The binder covers a surface of helices, a strand and loops, where aromatic side chains lie among charged ones. This surface belongs to the target, an exonuclease domain-containing protein from Spirochaetales.

Target sequence: MKKSYCAIDFETGCYESASACAVGAARIRKGVVSEKFYSLIKPPAEMPILPRFTSLHGIDMEEVSEAPTFAELWPELSDFIGSDILLAHNAPFDKGVLQSVLEFYGLDYHAYTFECTVRLSRNRWPHLQNHKLNTLCQHLGIELNHHEALSDAMACAQIFLEAARV

Starting design, an 89-residue minibinder: QRPSTREETRRSLRRTFQILFKNGDEFEKDDVFEALRQMLERHGLPQRLEKLREALDQYFGNDLIREDELRRFQRFLERDENFREVIIN

In silico complex, binder last:
């Protein structure tokens, strides 16, 4: 059985999991990132982006005003994921976001398999002071623009590939 | 606003903490309160806000909370007896 992987990262706009306002994804084939996906997302009207979230990721309501809703984006994103195993750095977060937005829009939840690069990196580099994305990127020499969804997804993919390397 | 089940409220509590941890390494006590306040109000539990404030103040002596301390507080709130006492009744 061929295992195919796609790294994914969501940015949220408030303390509701369905408030996704950006997504980045990186498809992994044959040991490299082969394709990338990025979109801003217009969150539900009742879940506006709060200023403290904007200060982290730079996204405000003006920037997402012309962006697709998650429901509009989902056909393209789901085609990009296909049947891949999803990788996320702290996978319970991104799994929760995906489940919440699908539920909010009444979309079918697919039984995606998630693997967590925090857990993989803890096993691979147990000596690091923590396994946050920036710590791992510094250790591995990966360039990171943290809190940008595509950069974070790319970093997640590269961490996974380095963890597999012996 | 329809009443939430216990299980729905537990899931929302867990997801609120997941958002907090995604977006910081150190946390202001008031920001933690605000996130949990919004969760309680979504589930029709604004009457629990004083209990939530009391629990937070009793658990944390300082306004700045380290990540490991906040993870311990999450586990405290998720235990059945504390979930009932602080979150739902």
């Amino acid at each position: 059985m061929k295992k195919s992987y796609c790294a994914i990262d969501f940015e949220t706009g408030c303390y509701e999991s369905a408030s996704a306002c950006a997504v980045g994804a990186a498809r992994i084939r044959k040991g490299v990132v082969s394709e990338k996906f990025y979109s801003l997302i217009k969150p539900p009207a009742e879940m506006p982006i709060l200023p403290r979230f904007t200060s982290l990721h730079g996204i405000d309501m003006e920037e997402v005003s012309e962006a697709p809703t998650f429901a509009e984006l989902w056909p393209e994103l789901s085609d990009f994921i296909g049947s891949d195993i999803l990788l996320a750095h702290n996978a319970p977060f991104d799994k929760g976001v995906l489940q919440s937005v699908l539920e909010f829009y009444g979309l079918d939840y697919h039984a995606y398999t998630f693997e967590c690069t925090v857990r993989l990196s803890r096993n691979r580099w147990p000596h690091l002071q923590n396994h946050k994305l920036n710590t791992l990127c510094q250790h591995l020499g990966i360039e990171l623009n943290h809190h940008e969804a595509l950069s974070d997804a790319m970093a997640c993919a590269q961490i996974f590939l380095e963890a597999a390397r012996v | 606003q329809r009443p939430s089940t216990r299980e729905e409220t537990r899931r929302s509590l867990r997801r609120t903490f997941q958002i907090l941890f995604k977006n910081g390494d150190e946390f202001e006590k008031d920001d933690v309160f605000e996130a949990l306040r919004q969760m309680l109000e979504r589930h029709g539990l604004p009457q629990r806000l004083e209990k939530l404030r009391e629990a937070l103040d009793q658990y944390f002596g300082n306004d700045l909370i380290r990540e490991d301390e906040l993870r311990r507080f999450q586990r405290f709130l998720e235990r059945d007896e504390n979930f009932r006492e602080v979150i739902i009744n």

However believable they look, all structures and binding effects here are computed, not measured. Each step edits the baseline, the best design so far. Edited residues are always the binder's, and the residues they touch are the target's.

Q: Ala35, in the binder's second helix, rests against the target's Tyr15. What does asparagine in place of Ala35 do?

A: Predicted affinity falls sharply, and the edit is dropped. No reliable bound arrangement emerges. A larger, polar side chain probably fits poorly where a methyl group meets the aromatic ring.

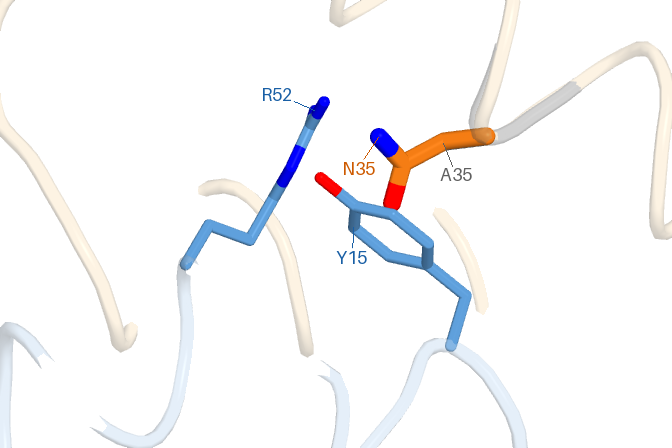
Asparagine (orange) in place of Ala35 (gray), overlaid on the baseline pose, with target residues Tyr15 and Arg52 (blue). Each close-up shows one of several predicted models, with close polar atoms joined by dashes; the discussion ignores those that don't recur across predictions.

Q: In the first helix, Gln18 lies against Pro92 and Phe93, and Leu20 against Tyr15. What follows from histidine in place of Gln18 and asparagine in place of Leu20?

A: The pair brings a large predicted loss and is discarded. The binder's placement becomes uncertain. Losing leucine's nonpolar cover over Tyr15 is a plausible cause, though histidine may contribute.

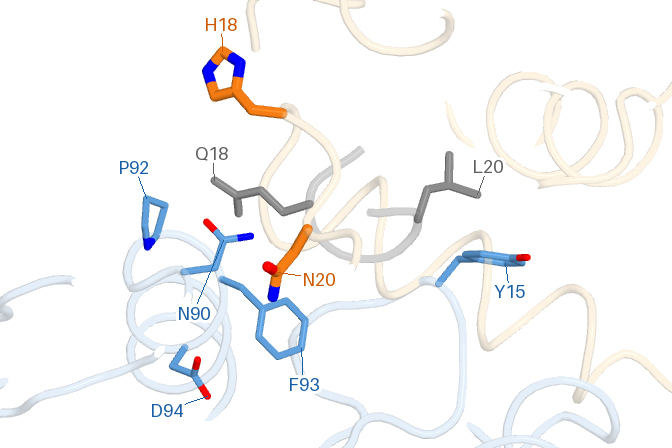
Histidine at 18 and asparagine at 20, overlaid on the baseline pose near target Tyr15, Pro92 and Phe93.

Q: Ile19, also in the first helix, contacts Tyr15, Glu16 and Phe53. How does leucine in place of Ile19 fare?

A: Predicted binding is much weaker, so isoleucine stays. Leucine keeps Tyr15 and Glu16 and reaches Thr12 and Phe93, but leaves Phe53, while the binder's Gln18 loses Pro92. The two side chains are isomers, which suggests that shape matters here: leucine branches farther from the backbone.

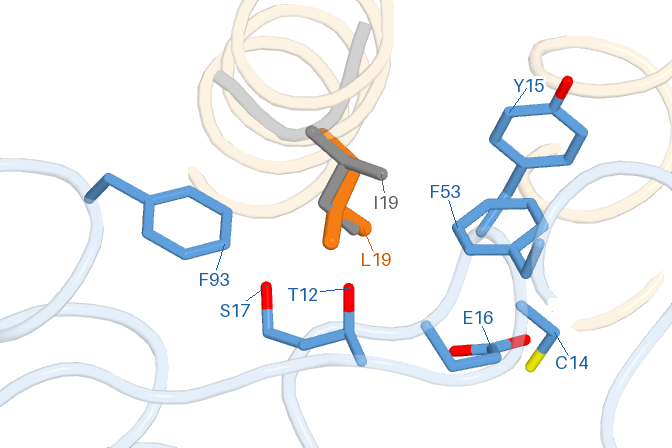
Leucine in place of Ile19, with target Thr12, Tyr15, Glu16, Phe53 and Phe93.

Q: Asn23 sits against Phe53 and Leu56, and Arg42 against Glu16. What about alanine in place of Asn23 with glutamine in place of Arg42?

A: Together they are predicted to impair binding, and neither is kept. Alanine only grazes Arg52 and Leu56, and glutamine hardly reaches Glu16. Both shorter side chains give up contact, so either could be responsible.

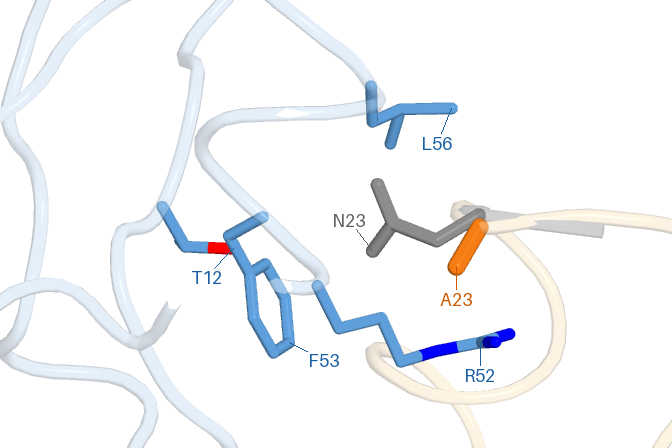
Alanine in place of Asn23, with target Arg52, Phe53 and Leu56.

Q: Phe21, in the first helix, has no consistent contact with the target. What does tryptophan in place of Phe21 do?

A: Predicted binding is essentially unchanged, and the baseline stands. The larger ring just brushes Asn90, apparently too lightly to matter.

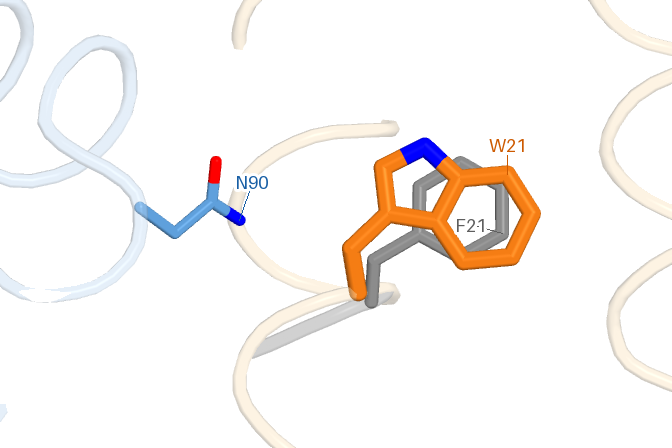
Tryptophan in place of Phe21, with target Asn90.

Q: Gln38, in the second helix, makes glancing contact with Tyr15 and Leu50. How does methionine in place of Gln38 fare?

A: Predicted affinity rises, and Met38 joins the baseline. It settles against Cys14, Tyr15 and Glu16, and the binder's Glu34 now meets Tyr15 too. A flexible, nonpolar chain likely fits this loop better than a polar amide.

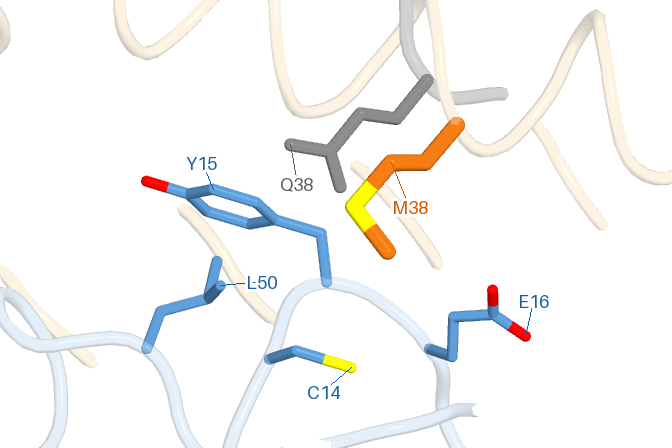
Methionine in place of Gln38, with target Cys14, Tyr15, Glu16 and Leu50.

Q: Leu20 touches Tyr15, Lys22 forms a salt bridge with Asp9 and leans on Phe93, and the loop residue Asp25 pairs with Lys132. What follows from glutamate in place of Leu20, methionine in place of Lys22 and glutamate in place of Asp25?

A: Predicted binding is greatly reduced, and all are rejected. The modelled complex is too uncertain to read. Placing a charge against Tyr15 and removing Asp9's partner could each be costly.

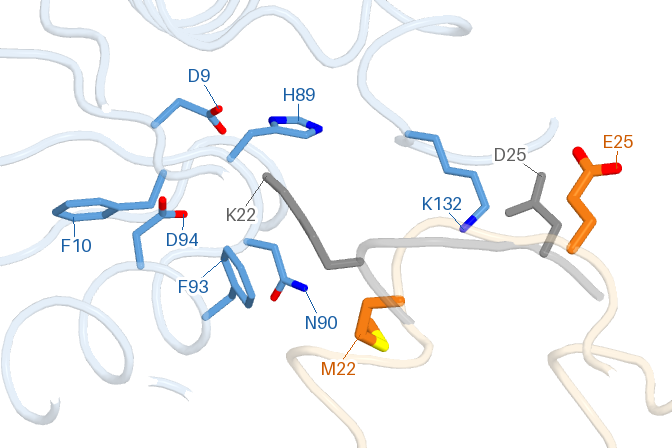
Methionine at 22 and glutamate at 25, overlaid on the baseline pose near target Asp9, Phe93 and Lys132.

Q: Gln18 contacts Pro92, and Met38 lies along Cys14, Tyr15 and Glu16. What about tryptophan in place of Gln18 with leucine in place of Met38?

A: The result is a predicted loss, so the baseline holds. Tryptophan spreads over Asn90, Pro92 and Phe93, but leucine retains only Tyr15, and the binder's Glu34 slips off that ring. Methionine's reach may matter more than extra bulk at 18, though the edits are not separated.

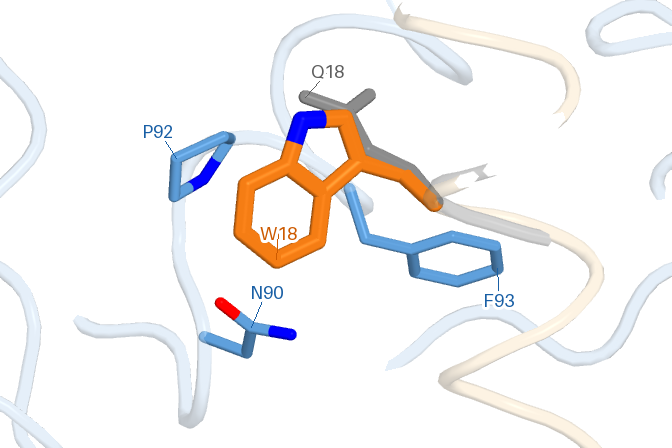
Tryptophan in place of Gln18, with target Asn90, Pro92 and Phe93.

Q: Glu67, in the fourth helix, forms a salt bridge with Lys132. What does aspartate in place of Glu67 do?

A: Predicted affinity stays about level, and Glu67 remains. The shorter acid scarcely reaches Lys132, and the binder's Glu34 loses Tyr15. Neither contact seems essential.

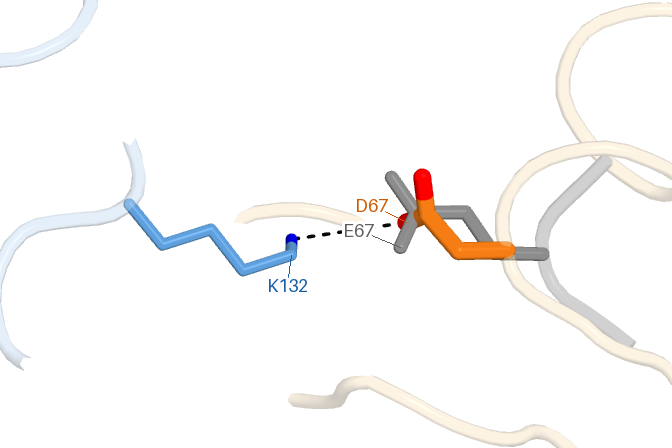
Aspartate in place of Glu67, with target Lys132.

Q: Glu28, on a strand, makes no lasting target contact, Ala35 touches Tyr15, and Glu67 pairs with Lys132. How do isoleucine in place of Glu28, arginine in place of Ala35 and lysine in place of Glu67 fare?

A: They are predicted to impair binding severely and are dropped. No dependable pose is found. Crowding at 35 would fit the asparagine result, although Lys67 may also repel the target's Lys132.

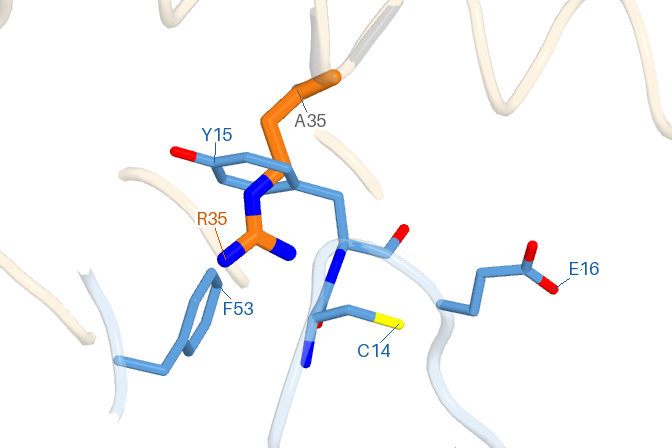
Arginine in place of Ala35, overlaid on the baseline pose near target Cys14, Tyr15, Glu16 and Phe53.

Q: Gln18 touches Pro92, and Glu34, in the second helix, touches Tyr15. What follows from isoleucine in place of Gln18 and aspartate in place of Glu34?

A: Predicted binding is weaker, and the pair is set aside. Isoleucine contacts Pro92 and Phe93, while aspartate trades Tyr15 for a salt bridge with Arg52. The binder's Asp25 also stops packing against Lys132. These exchanges do not clearly explain the loss.

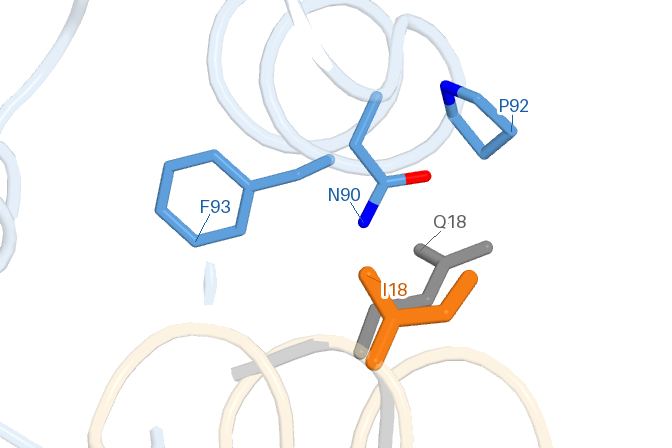
Isoleucine in place of Gln18, with target Asn90, Pro92 and Phe93.

Q: Leu20 rests on Tyr15, and Glu67 pairs with Lys132. What about isoleucine in place of Leu20 with arginine in place of Glu67?

A: Predicted affinity falls, leaving the baseline as it was. Isoleucine still touches Tyr15, but arginine finds no stable partner. The binder's Arg15 gains a salt bridge with Glu103, while its Asp25 and Glu34 lose packing. Altered shape at 20 or positive charge near the target's Lys132 could be the cause.

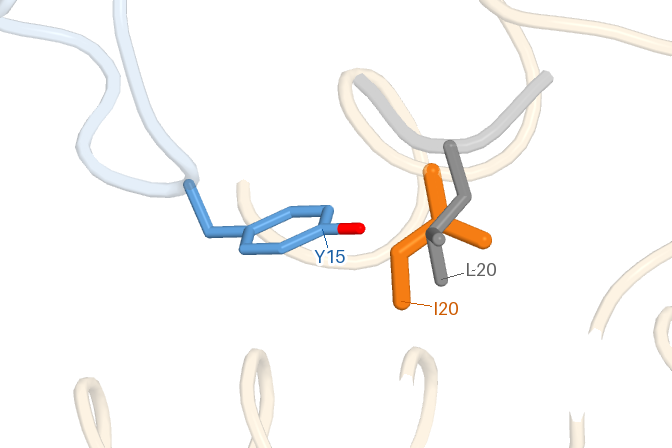
Isoleucine in place of Leu20, with target Tyr15.

Q: Ile19 now contacts Tyr15, Glu16, Phe53 and Phe93, while Ala55, in the third helix, has no regular target contact. What do valine in place of Ile19 and valine in place of Ala55 do?

A: Predicted binding is improved, and both enter the baseline. Val19 keeps the aromatic contacts and exchanges Glu16 for Ser17, and the binder's Arg15 gains a salt bridge with Glu103. Unlike leucine, valine shares isoleucine's branching next to the backbone, which may suit this spot. Val55 stays off the interface, but an indirect contribution cannot be excluded.

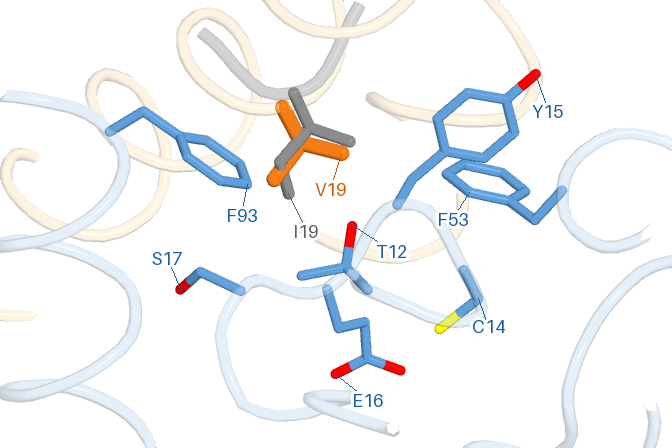
Valine in place of Ile19, with target Tyr15, Glu16, Ser17, Phe53 and Phe93.

Q: Asn23 lies against Phe53 and Leu56, whereas Glu28 and Gln58 make no sustained target contact. How do tyrosine in place of Asn23, threonine in place of Glu28 and aspartate in place of Gln58 fare?

A: This step yields a predicted gain, and all are carried forward. Tyr23 packs against Phe53, Leu56, His57 and His147, and hydrogen-bonds to Glu11 and the backbone of Thr12. A ring tipped with a hydroxyl seems well suited to this partly polar site. Thr28 and Asp58 gain no contacts, so tyrosine is the likeliest contributor, though it is not tested alone.

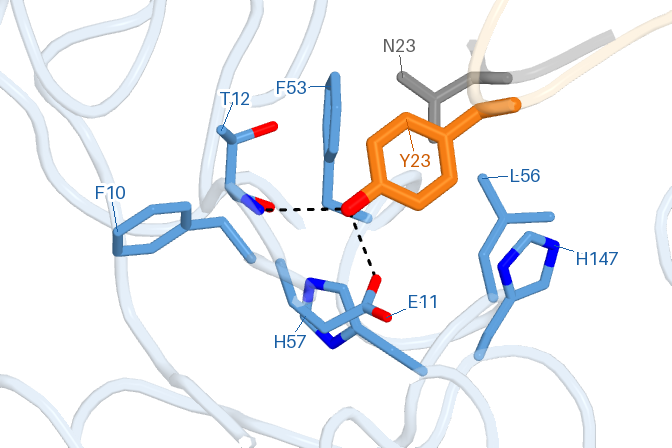
Tyrosine in place of Asn23, with target Glu11, Thr12, Phe53, Leu56, His57 and His147.

Q: Lys22 pairs with Asp9, hydrogen-bonds to the backbone of Phe10 and leans on Phe93, while Asp25 pairs with Lys132. What follows from phenylalanine in place of Lys22 and proline in place of Asp25?

A: Predicted affinity falls steeply, and both are discarded. Phenylalanine keeps only Phe93, and proline merely skims Lys132. The binder's Arg15, Gln18 and Tyr23 also lose some packing. Nonpolar contact probably cannot replace the lost charge pairs, and proline may distort the loop.

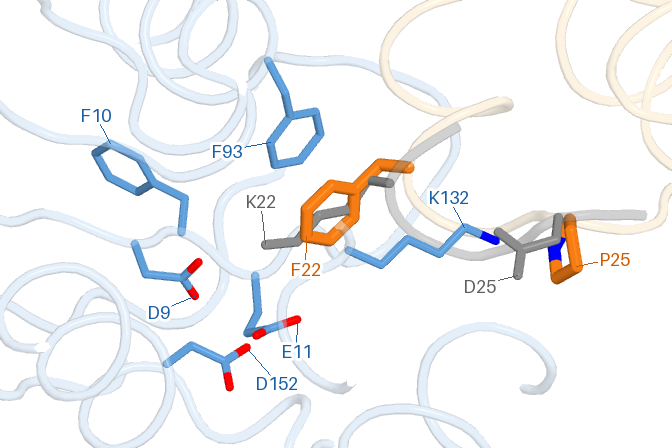
Phenylalanine at 22 and proline at 25, with target Asp9, Phe10, Phe93 and Lys132.

Q: Asp31, in the second helix, forms a salt bridge with Arg52, as Glu67 does with Lys132. What about alanine in place of Asp31 with methionine in place of Glu67?

A: Predicted binding is about the same, and the baseline is retained. Alanine only brushes Tyr15 and Arg52, and methionine makes no persistent contact. Both salt bridges appear dispensable, perhaps because water competes for these charges.

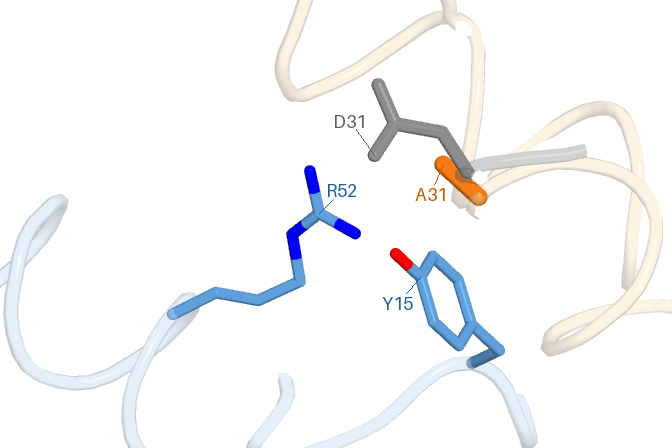
Alanine in place of Asp31, with target Tyr15 and Arg52.

The best design overall carries Val19, Tyr23, Thr28, Met38, Val55 and Asp58. Its predicted binding is far stronger than the starting design's, and its interface is modelled with confidence.

Final sequence: QRPSTREETRRSLRRTFQVLFKYGDEFTKDDVFEALRMMLERHGLPQRLEKLREVLDDYFGNDLIREDELRRFQRFLERDENFREVIIN

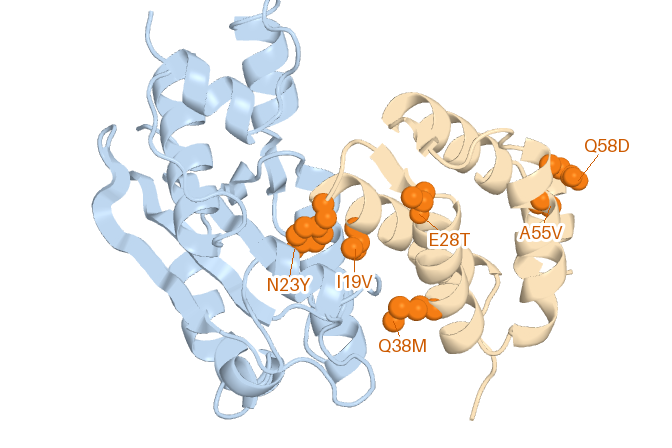
The final complex, with the target pale blue, the binder pale orange and side chains that differ from the start as orange spheres.

For this target, the predictions favor a close nonpolar fit around its Tyr15: on the binder, small alanine at 35, flexible methionine at 38, leucine at 20, and a compact, beta-branched residue at 19 that also reaches Phe53 and Phe93. They favor tyrosine at 23, packing against the target's Phe53 and Leu56 while hydrogen-bonding to Glu11 and Thr12. Although the evidence comes from combined edits, they also favor keeping Lys22 opposite the target's Asp9, Asp25 opposite Lys132, Arg42 near Glu16 and Gln18 against Pro92. The binder's Arg15, never edited, supplies polar contacts to Gln99, Ser100 and Glu103.

Binder positions 21, 31 and 67 look more tolerant, though positive charge at 67 appears only in designs with weaker predicted binding. The predictions argue against leucine at 19, larger polar side chains at 35 and, less directly, polar ones at 20 or trading the charges at 22 and 25 for nonpolar contact.